Side-chain replacements in an antibody Fv directed at Q0ATU2

The surface covered by the binder on its target, the protein with UniProt accession Q0ATU2, comprised a hydrophobic patch of strand and helix residues bordered by arginines and lysines. All structures and binding outcomes were computed, and none was tested experimentally.

Target sequence: MLDKKARIRTSREYRNVFEKGKRLSGRFLIIYYVENALDNNRFGFITNKKIGMAVIRNRIKRQLRAIVREYQGQVKNKHDIVLVARAGIGKSSFEGMEKDYIAIMKKAGLFARNANKID

Starting Fv: VH: QVQLVQSGAEVKKPGSSVKVSCKASGYTFTSYYMHWVRQAPGQGLEWIGYINPSTGYTEYNQKFKDKATITADESTNTAYMELSSLRSEDTAVYYCARTDEWLGYMDVWGQGTLVTVSS VL: DIQMTQSPSTLSASVGDRVTITCSASSSISYMHWYQQKPGKAPKLLIYDASSLESGVPARFSGSGSGTEFTLTISSLQPDDFATYYCQQYNSYPLTFGQGTKVEVK

A model of the two together, with the target as the first chain:
């Protein structure tokens, strides 16, 4: 479970990442990311209504939070990062989302070379 | 019902300016970004820029940054685009379109405003 | 800027034909949409995120592709499908559209 300070909380915070950040797409996810002025990372999650009913969107958000929590110790600090679910994510497995997240984060250069996995 | 209703056609002389309006209804105006897209006669679509209606933040295609000024008025749920120093090549239909900023599809379009610039 | 190039520019077809339109990006993209436009009308979102149908779009429309090559397919062309089709990338600003593919009666 992500700590409260590791969460993007307000609409303004989310839109700052969209407006000022970089964007990279994977098979199931898009990440937006920007440096912040904090000493920690913050994560946000977007699931569009076109993905499905609220119960499906909430399940996807919980799965993405679990993935982020597992790898958060490997992420370079001082970034706001928003994970956006793509339209096809409802057909993915947890493992598929996880592999996609890892690939995108490596491509973005957001994993530290010597960071250890928290779990 | 989600609608975008644009102001009527304009006939303008070279060197003048025009301000096109786009009134939104049926949704929360500040929850979506508003884009402007032009289509010259017999031509394809060109993206002009967008506005975040809640803050007034704008992003422009560099081709149009000295030609177009995009604004929004929350109190009337209306976006505007002003075109300055009109030339004959600015003759086009101008569309407003809302987008989910994260996924970037333009799911609702205005009916278009024909701006004719003639000597 | 990412250029989007559609092929063909014009396509003549008959009702019942299978129609395929391609869109090529000047660099690798993973995020794009398709629009349909009829004469005198605004564009209408048809397919988002390469392969997902917008609400109310008939199942005869499909989209596929990745990287630099994307396709829009109409499995059995109907009279309502004679229109111009545009692809649009959302990978980077400025947003860019293909030049359009006009599907017209043979």

Numbering is sequential along each chain. Binder residues are labelled heavy or light, and unlabelled residues belong to the target. At the outset, heavy W102 in CDR-H3 lay among target Y14, F18, Y32, I46, V82 and V84, while heavy E101, light D49 and light E54 formed salt bridges with R15, R86 and K50, respectively. Each step modified the best design so far, termed the template.

Step 1 combined heavy E59R in CDR-H2 with light S52Y in CDR-L2. The glutamate had no stable target contact, and the serine only grazed A87. Against the target, the pair made for a far better predicted binder, which became the template. The arginine hydrogen-bonded to the E19 backbone and the tyrosine rested against A87 and G88, although light D49 lost its bond to the A87 backbone. Fuller coverage of that loop and removal of a negative charge near E19 may both have helped, but their contributions were not separated.

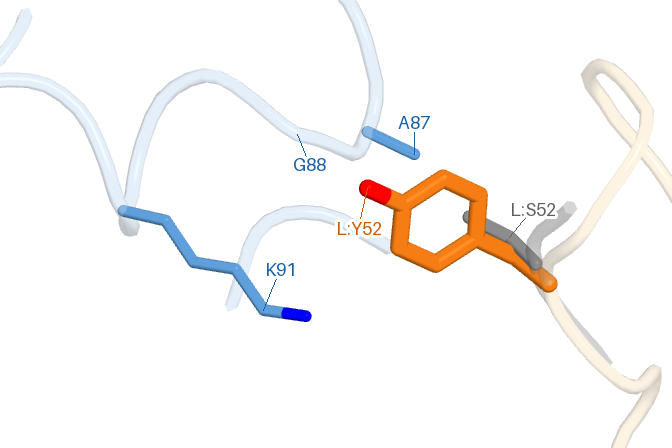
Light S52Y beside target A87, G88 and K91, with the old side chain gray, the new one orange and target residues blue. These views use one predicted model apiece and draw its polar contacts as dashes; only those that persist from model to model count as bonds in the text.

Step 2 introduced heavy L103Y and light S30G/N91D. The CDR-H3 leucine had lain against N48 and V84, while the serine (CDR-L1) and asparagine (CDR-L3) bonded through their backbones to R86 and R23, respectively. Given these replacements, predicted binding stayed level, and the template was kept. The tyrosine additionally reached I46 and A85, hydrogen-bonding to the latter's backbone, and the glycine preserved the R86 bond. Loss of the bonds from light residue 91 to R23 and from heavy D100 to N48 may have offset the gains.

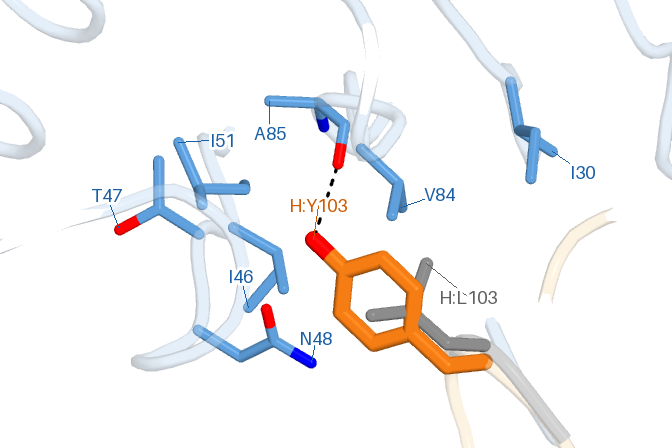
Heavy L103Y among target I46, N48, V84 and A85.

Step 3 joined heavy T30D/L103Y with light N91D, adding to two sites just described a CDR-H1 threonine whose backbone bonded to R15. With these included, the binder was predicted to track the template closely and was not retained. Both aspartates kept their predecessors' backbone bonds, which need no particular side chain. The tyrosine bonded to the I46 and A85 backbones, but heavy D100 again released N48, suggesting an even exchange.

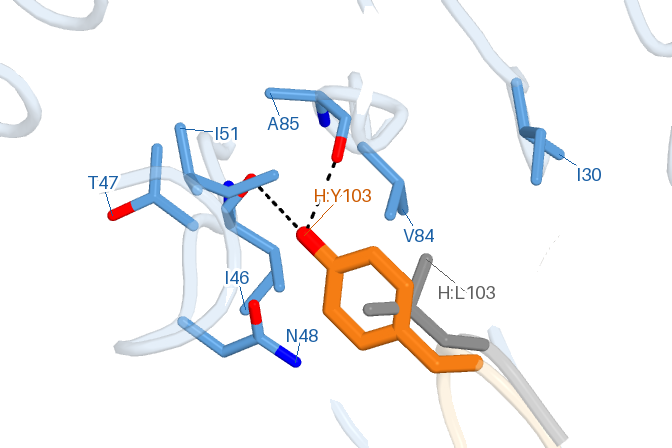
Heavy L103Y with target I46, T47, N48, V84 and A85.

Step 4 comprised heavy S31D/Y32N/L103Y and light N91D. In CDR-H1, the serine's backbone had bonded to R15, which the neighboring tyrosine only brushed. Benchmarked against the template, this variant ranked slightly higher for predicted binding and replaced it. The R15 contacts persisted, heavy Y103 met I46, N48, V84 and the A85 backbone, light D91 scarcely reached R23, and heavy D100 lost its N48 bond. Added negative charge near R15 may have helped, but the contacts did not clearly explain the gain.

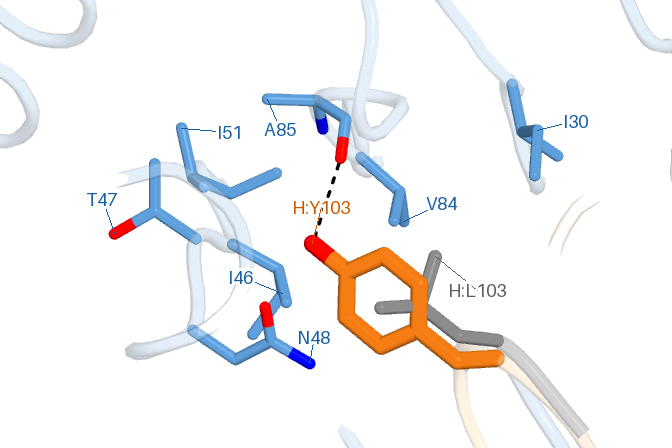
Heavy L103Y near target I46, N48, I51, V84 and A85.

Step 5 made heavy Y103V alone, removing the ring that contacted I46, N48 and V84 and the bond to A85. Once valine was introduced, the modelled interaction weakened, so tyrosine stayed. Valine made only glancing contact with N48 and V84, and hydrogen bonds gained elsewhere, including heavy D100 to N48, did not compensate. Because leucine and tyrosine designs had fared similarly, insufficient reach seemed a likelier cause than the missing hydroxyl.

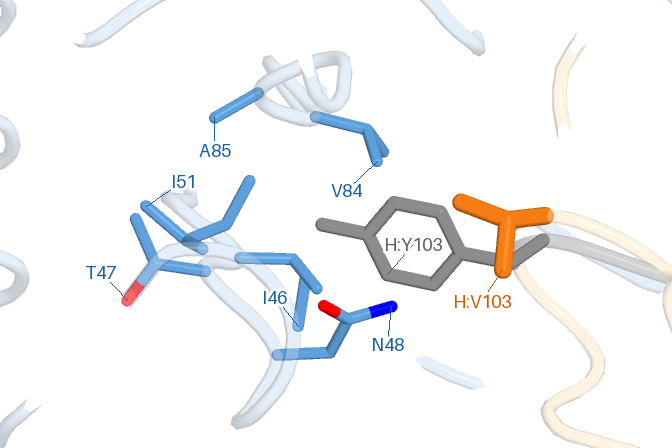
Heavy Y103V beside target I46, N48, V84 and A85.

Step 6 introduced heavy D31S/S54E. The aspartate's backbone had bonded to R15, which the CDR-H2 serine touched lightly. Against the target, this form was predicted to perform on a par with the template and was set aside. The backbone bond survived, and the glutamate gained a salt bridge with R15 and a hydrogen bond to S11, while heavy Y57 lost contact with K20. With heavy E101 already pairing with R15, another acid perhaps added little.

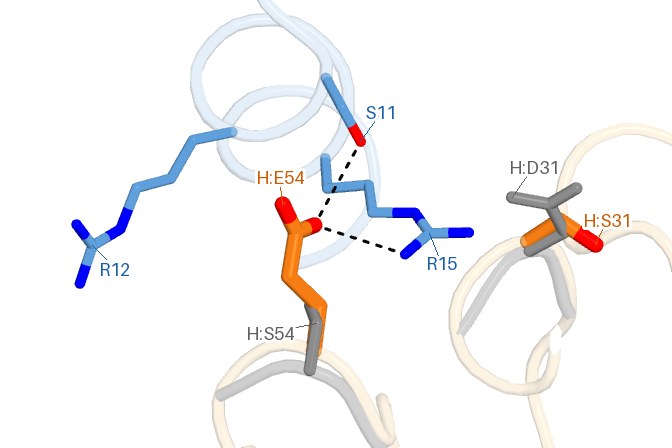
Heavy D31S/S54E near target S11, R12 and R15.

Step 7 made light Y93W in CDR-L3, where tyrosine only skimmed F18. The replacement made for an essentially unchanged binder in the prediction and was not carried forward. The larger ring settled against F18, but heavy Y57 again left K20, possibly cancelling a small benefit.

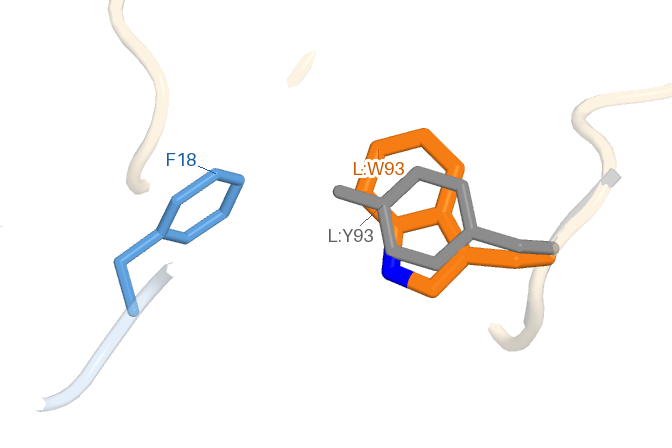
Light Y93W beside target F18.

Step 8 combined heavy D31S with light S30G/Y31W. The aspartate and serine had made backbone bonds to R15 and R86, and the CDR-L1 tyrosine lay against I30. Computed binding held level, leaving the template in place. Both bonds remained, and tryptophan contacted target Y32 as well as I30. Other contacts shifted in both directions, and the added ring area brought no evident advantage.

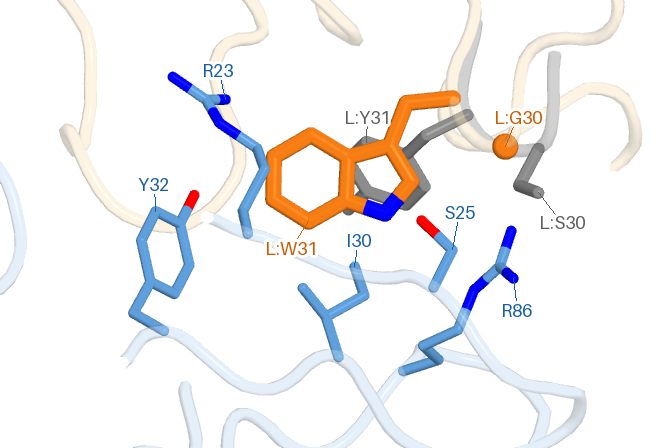
Light S30G/Y31W near target R23, I30, Y32 and R86.

Step 9 paired light S30G/Y93W, replacing the serine whose backbone bonded to R86 and the tyrosine at the edge of F18. With both included, the binder was expected to outbind the template slightly, and it was adopted. Glycine kept the R86 bond, tryptophan pressed against F18, and light D49 regained the A87 backbone. Glycine's flexibility may have complemented the larger ring, since neither replacement had improved earlier variants.

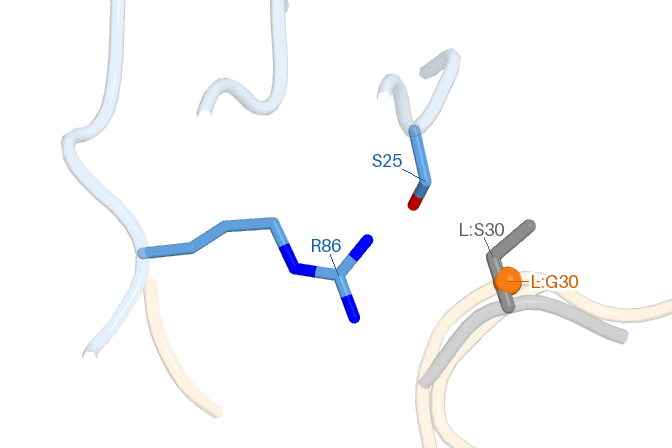
Light S30G beside target S25 and R86.

Step 10 introduced heavy D31S and light S51D/W93Y. The aspartate's backbone had bonded to R15, the CDR-L2 serine had no lasting contact, and the tryptophan adjoined F18. Compared with the template, the variant ranked about equally for predicted binding and was not kept. The R15 bond held, light D51 found no partner, and tyrosine only brushed F18 and R23, suggesting that the tryptophan contact was dispensable here.

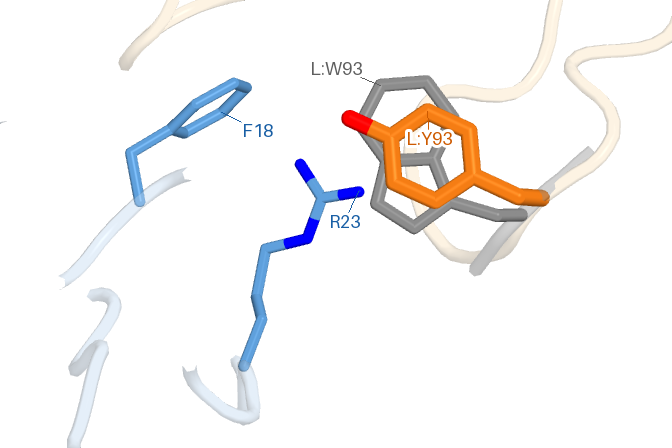
Light W93Y beside target F18 and R23.

Step 11 combined heavy T30D/D31S, both at sites with backbone bonds to R15, and light W93Y, next to F18. Once these were introduced, the predicted interaction weakened slightly, and the template stood. The backbone bonds persisted, but contact with F18 loosened and heavy Y57 left K20. The same losses had been tolerated in step 10, so they did not fully explain the decline.

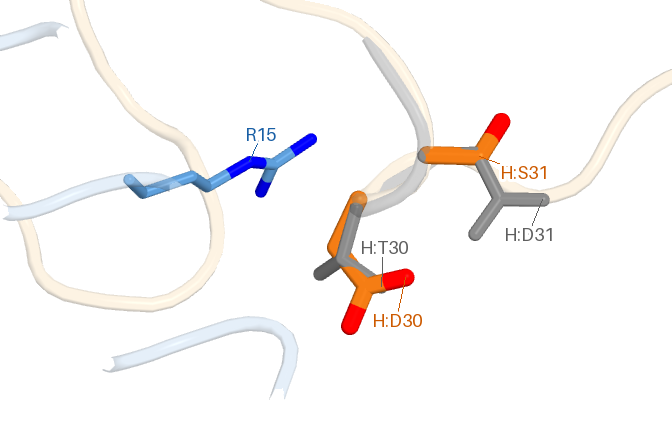
Heavy T30D/D31S beside target R15.

Step 12 made heavy D31S and light Y52W/W93Y, at residues contacting R15, A87 and F18, respectively. In the model, this form performed about as well as the template, which was retained. Light W52 spread across A87, G88 and K91, while light Y93 made only marginal contact with F18. Either large aromatic apparently suited the A87 loop, although a gain there could have masked a loss at F18.

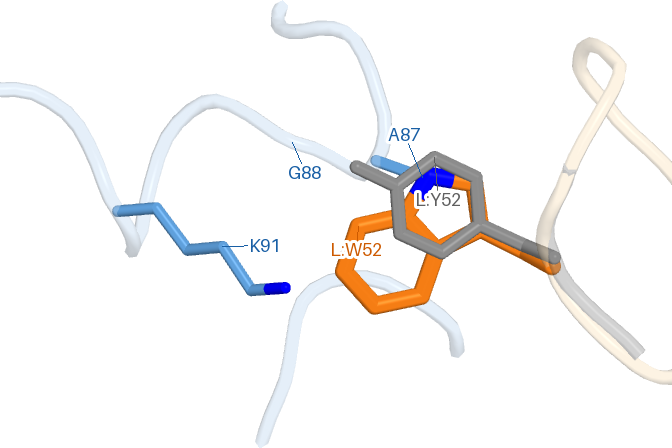
Light Y52W near target A87, G88 and K91.

Step 13 isolated heavy D31S, at the aspartate whose backbone bonded to R15. It made for an effectively unchanged predicted binder and was not adopted. Serine kept the same bond, implying that the charge mattered little and was unlikely to account for step 4 by itself.

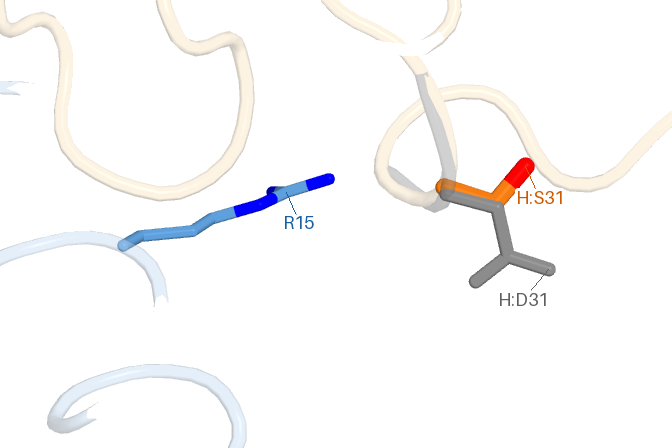
Heavy D31S beside target R15.

Step 14 introduced heavy D31S/E101T and light W93Y. The CDR-H3 glutamate had lain against R15 and F18 and formed a salt bridge with R15, while the aspartate contacted R15 and the tryptophan F18. Given these replacements, predicted binding dropped, and the template remained. Threonine preserved the F18 contact but lost the salt bridge, and light Y48 and light D49 lost contacts with A87. The missing charge pair was the likeliest cause, though not isolated, because variants sharing the other replacements had suffered little or not at all.

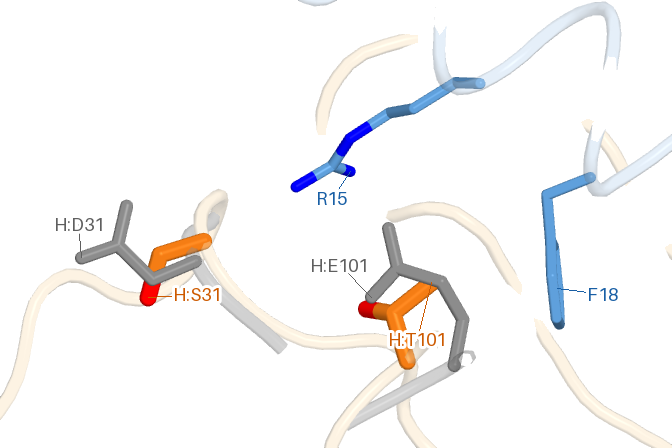
Heavy D31S/E101T near target R15 and F18.

The best design came from step 9 and carried heavy S31D/Y32N/E59R/L103Y and light S30G/S52Y/N91D/Y93W. It was predicted to bind far better than the starting Fv, with a confidently modelled interface.

Final Fv: VH: QVQLVQSGAEVKKPGSSVKVSCKASGYTFTDNYMHWVRQAPGQGLEWIGYINPSTGYTRYNQKFKDKATITADESTNTAYMELSSLRSEDTAVYYCARTDEWYGYMDVWGQGTLVTVSS VL: DIQMTQSPSTLSASVGDRVTITCSASSSIGYMHWYQQKPGKAPKLLIYDASYLESGVPARFSGSGSGTEFTLTISSLQPDDFATYYCQQYDSWPLTFGQGTKVEVK

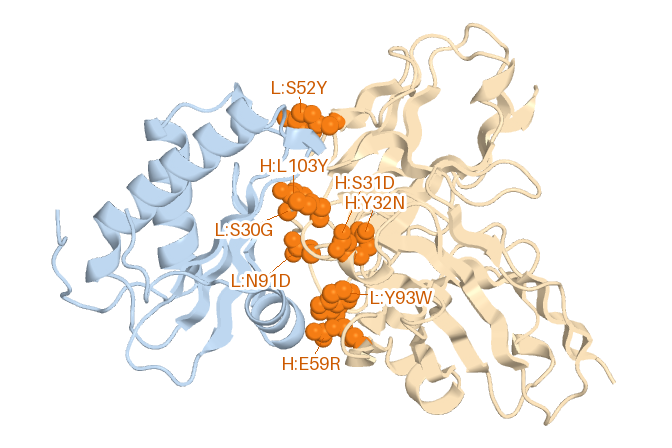
The final complex, with the target pale blue, the binder pale orange and side chains differing from the start as orange spheres.

Overall, the predictions favored a hydrophobic center flanked by acids paired with the target's basic residues. Heavy W102 occupied that center, heavy Y33 covered R15, F18 and E19, and light D49 and light E54 engaged R86 and K50, although none of these was varied. The largest gain came jointly from arginine at heavy 59, near E19, and an aromatic ring at light 52, over A87. The models also favored a bulky residue such as tyrosine or leucine at heavy 103, probably glutamate at heavy 101, and, slightly, light G30 together with light W93. They argued against short side chains at heavy 103 and probably heavy 101, and showed no clear reward for extra acids at heavy 30, heavy 31, heavy 54 or light 51.